# Editing an antibody against a RelE/ParE family toxin

The target was a Flavobacteriaceae protein, or possibly one domain of it, from the RelE/ParE family of type II toxin-antitoxin system toxins.

Target sequence: MGVYKLSSKASVDIAEIFEYGISKFGLNQARYYLKEMEECFTMLPVRPELRREAFYLYKSLYRYRFKSHVIFYTLDGNEAFIIRVLGQYMDFSKHI

The site lay across several strands and their neighboring loops, and the binder was an antibody Fv.

Starting design: VH: EVQLVESGGVLVKPGGSLKLSCAASGFPLSNFLMSWVRQTPEKRLEWVATIDLIFGGTYYTDDVKGRFTVSRDNARNNLFLQMSHLRSEDTGIYYCSRIDYDTVSLFWGRGTTLTVSS VL: DIQMTQSPTSLSVSVGETVTITCRISENAKKYLAWYQQKEGKSPQLLVYAASNLADGVPSRFSGSGSGTQYSLKINSLQSEDFGNYYCQHISQGIVTFGGGTKVEIK

In silico complex, binder last:
């Protein structure tokens, strides 16, 4: 497994996702969602087949769809730098 | 359903100012790259501006730098194009668009018509 | 700077003919290229994305191809509803570039 670090904006994104998840689905589901997301972050640097280039936005930028969110990240060896985690829908219940 | 509805296009004299609006529904526009594209009377499509969610930047075609500003209101899910020092060459249909990451293409609004004429 | 050259500028063709429109780009587009159809009074509509993928609801007589610096849109057995304007489009570093357009009209 790889390692990861979060940008300041990504940390805020994740906190907002957690707060939303608690309000809509309860604490246990919100914790489970974040646990799976963190596992995803450690997987990205070691699974090249999962990478999707987002070079049309920024050079060396990658994207990965995790459920109802898109993860934008860069890579440095075995480390992923998570830039943003952005929700794609107004109604998450249709996409869980 | 995903919709983009532009408004605010009118007849304006050269040198004037105008703010175009784009109401987005079905998605949180603050989480996507959003663009303004215009179509000239000659039917050419010209990119005007992009607002970038990744690093918070804005990009403009050279022709409009210093005259146009793109912005958004996250609470209302609206995108704006503030225009000043309008010229006859700015005449056209202004489209709001969303850049779709998976298809690397644009989702287009309905357009709003701006005419800059004496 | 990225330059896109779309050709031909216009076509006068009959129903049933095969049409090819070409888009040339000054740099490797990495298949980040889309094709749109626009009918009078309407917004552009996506036909092809990522060079060769047909958008939902687009008839199979449309196809896209190409790589690198040159891309094509083909319309097999053109129908009366296919007349209109066609545009190629590329995105690089958040900047959108369009071809000059191709008017396809009835002969």
């Amino acid at each position: 497994m790889g390692v990861y670090k979060l940008s300041s904006k990504a940390s805020v994104d994740i906190a907002e996702i957690f707060e939303y998840g608690i309000s809509k689905f309860g604490l246990n589901q919100a914790r489970y969602y974040l646990k799976e997301m963190e596992e995803c972050f450690t997987m990205l640097p070691v699974r090249p087949e999962l990478r999707r280039e987002a070079f049309y936005l920024y050079k060396s930028l990658y994207r990965y769809r995790f459920k109802s969110h898109v993860i934008f990240y860069t890579l440095d060896g075995n480390e992923a730098f998570i830039i943003r985690v952005l929700g794609q829908y107004m109604d998450f219940s249709k996409h869980i | 359903e995903v919709q983009l509805v532009e408004s605010g296009g009118v007849l304006v004299k050269p040198g004037g100012s105008l703010k175009l609006s784009c109401a987005a529904s079905g998605f949180p526009l603050s989480n996507f790259l959003m663009s303004w594209v215009r179509q000239t009377p000659e039917k050419r499509l010209e990119w005007v501006a992009t607002i970038d969610l990744i690093f918070g930047g804005t990009y403009y075609t050279d022709d409009v730098k210093g005259r146009f500003t793109v912005s958004r209101d996250n609470a209302r899910n609206n995108l704006f194009l503030q225009m000043s020092h309008l010229r006859s060459e700015d005449t056209g249909i202004y489209y709001c668009s969303r850049i779709d990451y998976d298809t690397v293409s644009l989702f287009w609004g309905r357009g709003t018509t701006l005419t800059v004429s004496s | 700077d990225i330059q896109m050259t779309q050709s031909p500028t216009s076509l006068s063709v009959s129903v049933g003919e095969t049409v090819t429109i070409t888009c040339r780009i000054s740099e490797n587009a990495k298949k980040y290229l889309a094709w749109y159809q626009q009918k009078e009074g309407k917004s552009p509509q996506l036909l092809v994305y990522a060079a060769s993928n047909l958008a939902d609801g687009v008839p199979s007589r449309f196809s896209g191809s190409g790589s690198g610096t040159q891309y094509s849109l083909k319309i097999n057995s053109l129908q009366s509803e296919d007349f209109g304007n066609y545009y190629c489009q590329h995105i690089s570093q958040g900047i959108v570039t369009f071809g000059g357009g191709t008017k396809v009209e009835i002969k």

Binder residues carry HC (heavy chain) or LC (light chain), and unmarked residues belong to the target. Numbering is sequential along each chain. Nothing was made or tested in a lab, so all structures and outcomes are predictions.

## Trial 1: HC Tyr59 to Lys and LC Tyr32 to Asp

Adding HC Tyr59 to Lys and LC Tyr32 to Asp was predicted to weaken binding. LC Tyr32 had hydrogen-bonded to Glu53 and rested against Tyr56, whereas the short aspartate held no steady contact and may have been repelled by the glutamate. HC Lys59 only grazed Leu57. Either edit could have been responsible.

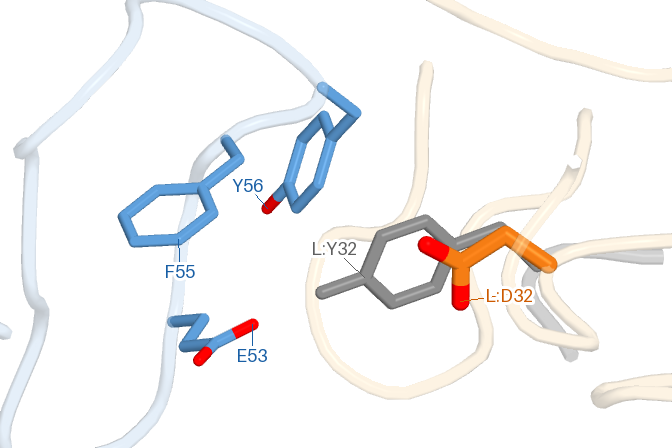
LC Tyr32 to Asp near Glu53, Phe55 and Tyr56, with the old side chain gray, the new one orange and target residues blue. In every panel, a dashed line is a polar contact in that particular model; the discussion ignores those that don't recur across predictions.

## Trial 2: HC Phe27 to Leu

With HC Phe27 to Leu, predicted binding moved downward. The phenylalanine had brushed Gln88 and Met90, and leucine brushed only Met90. Such faint contacts explain little, though the ring may have supported its own loop.

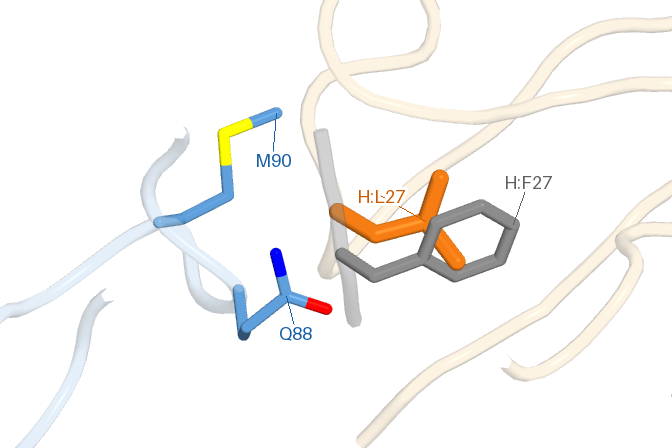
HC Phe27 to Leu, with Gln88 and Met90.

## Trial 3: HC Asn31 to Thr and HC Tyr101 to Asp

Following HC Asn31 to Thr and HC Tyr101 to Asp, the target was expected to be bound worse than by the running best. HC Thr31 preserved the hydrogen bond to the Gly87 backbone. HC Asp101 formed a salt bridge with Arg63 but gave up the tyrosine's packing against Leu57 and Phe72. LC Gln93 also lost its hydrogen bond to the Phe55 backbone. A new salt bridge did not guarantee a gain, though the two edits' effects could not be separated.

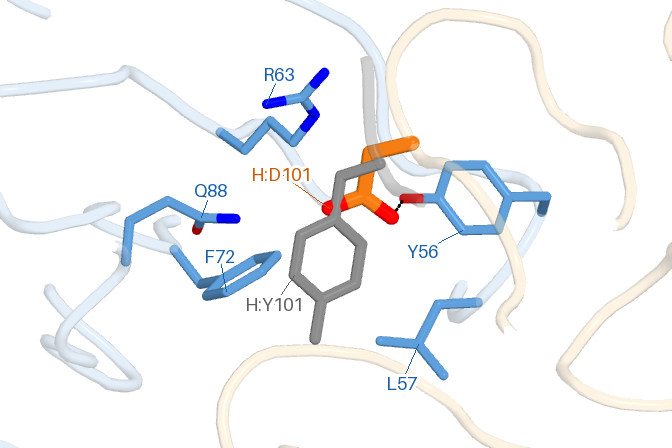
HC Tyr101 to Asp, with Tyr56, Leu57, Arg63, Phe72 and Gln88.

## Trial 4: HC Asp102 to Trp

Changing HC Asp102 to Trp made predicted binding much weaker. The aspartate had formed a salt bridge with Arg63, and the variant could not be placed reliably on the target. A bulky, neutral ring was probably a poor substitute for that charge pairing.

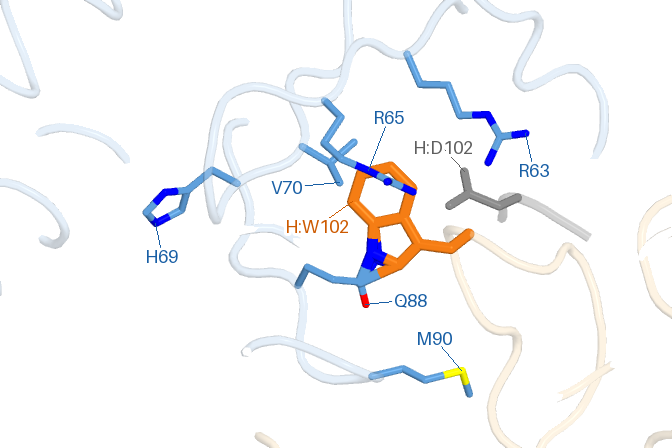
HC Asp102 to Trp, with Arg63, Arg65, His69, Val70, Gln88 and Met90.

## Trial 5: LC Gly94 to Val

LC Gly94 to Val sent computed binding sharply downward. The glycine had made a backbone-to-backbone hydrogen bond with Tyr56, while the variant's binding position was uncertain. Valine branches right beside the main chain, which may have disturbed that pairing.

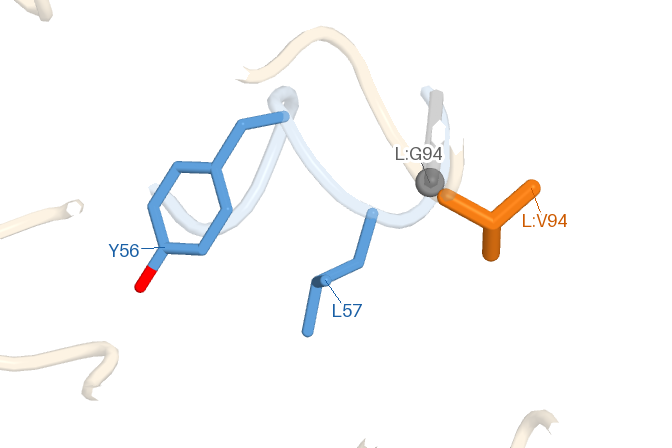
LC Gly94 to Val, laid onto the earlier design's pose, with Tyr56 and Leu57.

## Trial 6: LC Gly94 to His

After LC Gly94 to His, the target was predicted to be bound better than by the running best. Histidine kept the backbone bond with Tyr56, added a hydrogen bond to the Leu57 backbone, and lay against Leu57 and Tyr58. HC Asp52 also gained a hydrogen bond to Tyr58, although HC Tyr101 lost some contacts. Histidine branches farther out than valine, so shape probably mattered more than size. The edit was carried forward.

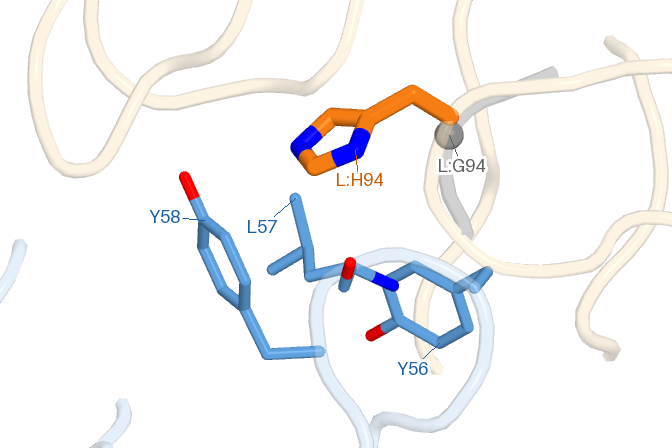
LC Gly94 to His, with Tyr56, Leu57 and Tyr58.

## Trial 7: HC Val104 to Met

Introducing HC Val104 to Met was expected to weaken binding greatly. Valine had sat against Tyr56, but the variant adopted a different pose in which methionine merely skimmed Lys5. The longer side chain may not have fitted the original space.

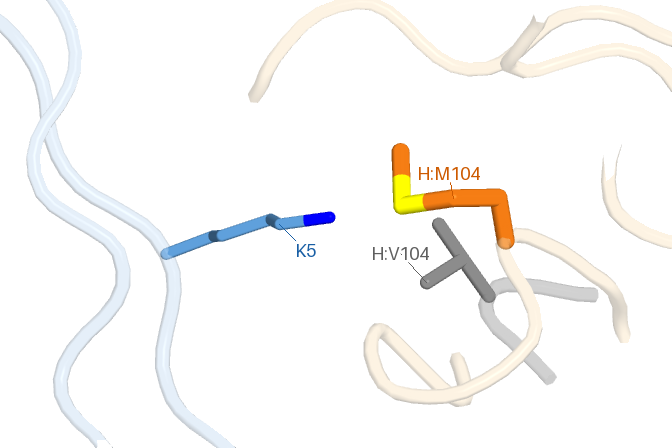
HC Val104 to Met, with the old binder laid onto the new pose and Lys5 drawn.

## Trial 8: HC Pro28 to Ile

HC Pro28 to Ile left predicted binding about level. Proline had touched Tyr89 and Met90, and isoleucine retained only Met90, suggesting some tolerance here. The running best kept its proline.

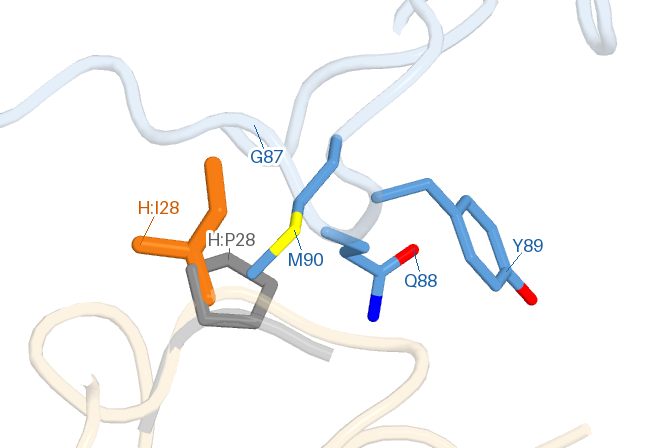
HC Pro28 to Ile, with Gly87, Gln88, Tyr89 and Met90.

## Trial 9: HC Phe27 to Met and HC Ile54 to Leu

With HC Phe27 to Met and HC Ile54 to Leu, the target was modelled as bound far worse than by the running best. HC Met27 traded faint contacts with Gln88 and Met90 for packing against Phe92. HC Leu54 still met Phe72 and Arg84 but exchanged Tyr58 for Leu86. The hydrogen bonds from HC Asn31 to Gly87 and from HC Asp52 to Tyr58 disappeared. These mild-looking swaps apparently unsettled their neighbors, though neither was isolated.

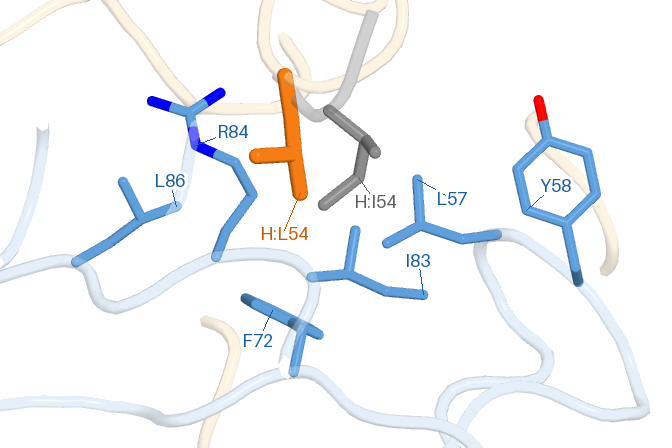
HC Ile54 to Leu, with Leu57, Tyr58, Phe72, Ile83, Arg84 and Leu86.

## Trial 10: HC Leu33 to Lys and HC Tyr59 to Trp

Adding HC Leu33 to Lys and HC Tyr59 to Trp made computed binding much weaker, with no dependable placement on the target. HC Leu33 had nestled against Tyr56 and Leu57, while HC Tyr59 had lightly touched Tyr58. Burying a charge against that hydrophobic patch was a plausible cost, but the larger tryptophan could also have contributed.

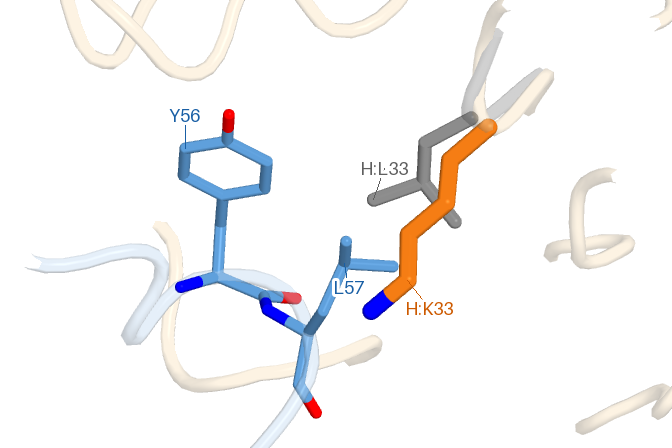
HC Leu33 to Lys, laid onto the earlier design's pose, with Tyr56 and Leu57.

## Trial 11: HC Tyr101 to Asn

HC Tyr101 to Asn moved predicted binding sharply upward. The tyrosine had leaned against Tyr56, Phe72 and Gln88. Asparagine hydrogen-bonded to Tyr56 and Gln88 while keeping the Phe72 contact and the backbone bond to Arg63. Next door, HC Asp102 gained a salt bridge with Arg52.

A compact amide, able to both donate and accept hydrogen bonds, seemed to suit this spot. The similarly sized aspartate in trial 3 was charged, but it also came with another edit on an earlier design. The asparagine joined the running best.

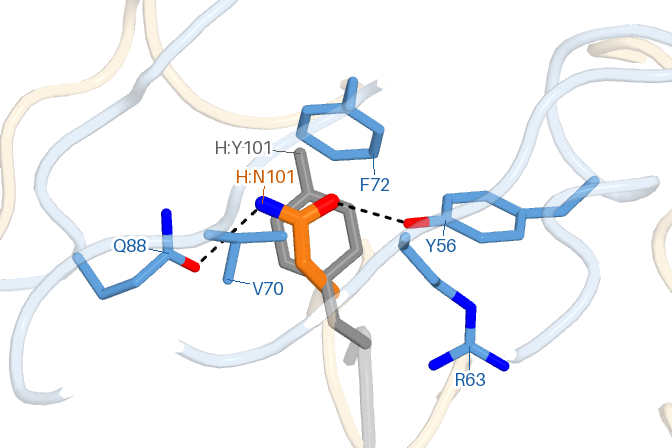
HC Tyr101 to Asn, with Tyr56, Arg63, Val70, Phe72 and Gln88.

## Trial 12: HC Phe32 to Tyr and HC Leu53 to Pro

Following HC Phe32 to Tyr and HC Leu53 to Pro, the target was expected to be bound better than by the running best. HC Tyr32 kept its ring against Gln88 and added hydrogen bonding to that residue's side chain and backbone. HC Pro53 lost Phe72 but retained Leu57, Leu86 and the backbone bond to Arg84. The new hydroxyl or a stiffer loop could explain the gain, and both edits were kept.

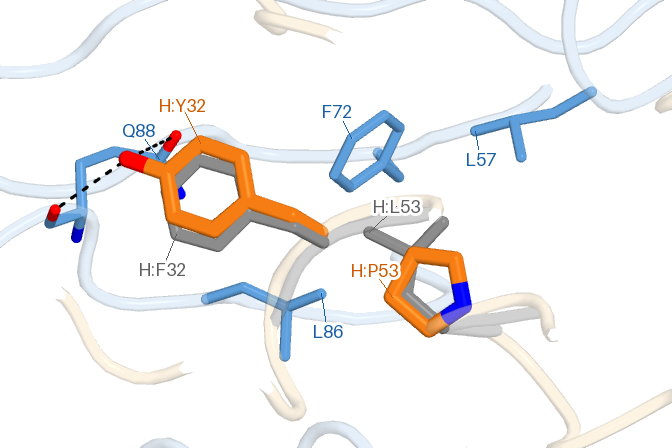
HC Leu53 to Pro and HC Phe32 to Tyr, with Leu57, Phe72, Leu86 and Gln88.

## Trial 13: HC Phe55 to Val

Changing HC Phe55 to Val was predicted to weaken binding severely. The ring had spanned Lys9, Tyr58 and Ile83, and without it the binder's position was uncertain. Valine was probably too short to cover that surface.

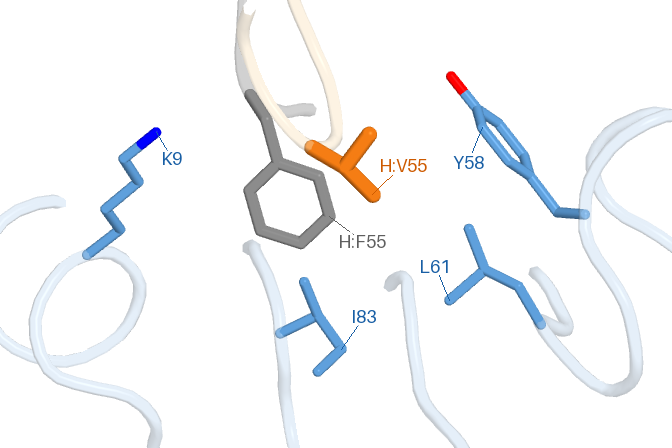
HC Phe55 to Val, with Lys9, Tyr58, Leu61 and Ile83.

## Trial 14: HC Asp52 to Glu

With HC Asp52 to Glu, modelled binding fell steeply. The aspartate had touched and hydrogen-bonded to Tyr58, whereas the variant gave no trustworthy complex. The charge was unchanged, so the extra length was the likely problem.

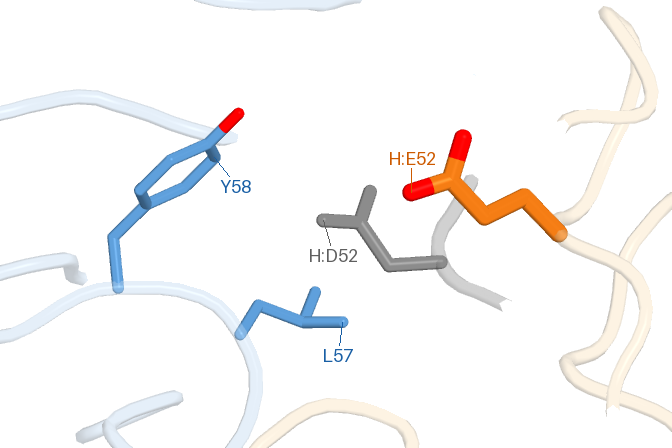
HC Asp52 to Glu, with Leu57 and Tyr58.

## Trial 15: HC Asn31 to Tyr and HC Pro53 to Tyr

After HC Asn31 to Tyr and HC Pro53 to Tyr, the target was predicted to be bound far worse than by the running best. HC Tyr31 touched Gly87 but lost the hydrogen bond to it and the Leu86 contact. HC Tyr53 swapped Leu57 for Phe72, and HC Tyr32 lost its hold on Gln88. Either new ring, or both, may have crowded the interface.

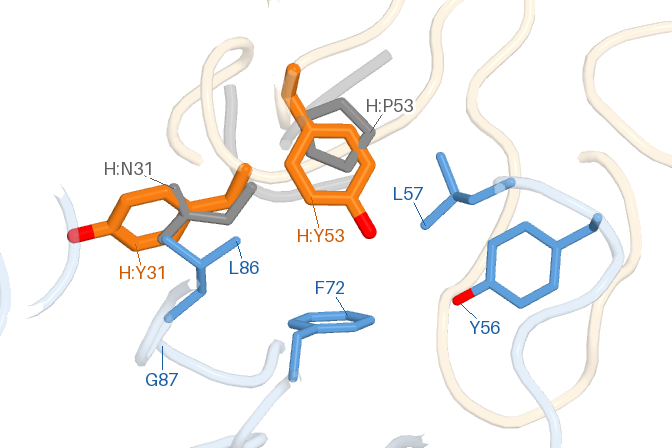
HC Pro53 to Tyr and HC Asn31 to Tyr, with Tyr56, Leu57, Phe72, Leu86 and Gly87.

## The overall best

The best design came from trial 12 and combined LC Gly94 to His, HC Tyr101 to Asn, HC Phe32 to Tyr and HC Leu53 to Pro. It was predicted to bind far better than the starting design, with a confidently modelled interface.

Final design: VH: EVQLVESGGVLVKPGGSLKLSCAASGFPLSNYLMSWVRQTPEKRLEWVATIDPIFGGTYYTDDVKGRFTVSRDNARNNLFLQMSHLRSEDTGIYYCSRIDNDTVSLFWGRGTTLTVSS VL: DIQMTQSPTSLSVSVGETVTITCRISENAKKYLAWYQQKEGKSPQLLVYAASNLADGVPSRFSGSGSGTQYSLKINSLQSEDFGNYYCQHISQHIVTFGGGTKVEIK

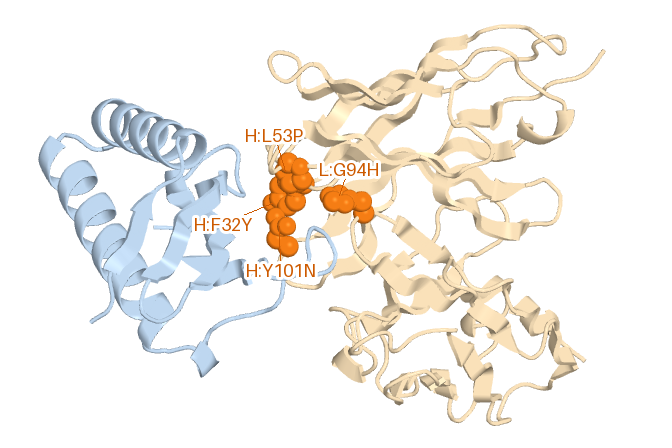
The whole final complex, with the target pale blue, the binder pale orange and side chains that differ from the start as orange spheres.

## What this target wants from a binder

The predictions favored a close fit around Tyr56, Leu57 and Tyr58. That meant histidine at LC 94 to bond with the target's backbone, compact hydrophobic side chains at HC 33 and HC 104, and a short aspartate at HC 52. HC Phe55 supplied an aromatic ring reaching Lys9 and Ile83, while HC Pro53 and HC Ile54 covered Leu57 and bonded to Arg84 through their backbones.

Toward Gly87 and Gln88, the favored side chains were neutral hydrogen bonders: HC Asn31, HC Tyr32 and HC Asn101. An acid at HC 102 suited the nearby arginines, pairing with Arg65 in the final model.

The predictions argued against valine at LC 94, longer side chains at HC 52 or HC 104, a smaller one at HC 55, tryptophan at HC 102, and replacing HC Phe27. Paired edits also suggested, less firmly, avoiding charge at HC 33 or LC 32 and large rings at HC 31 and HC 53.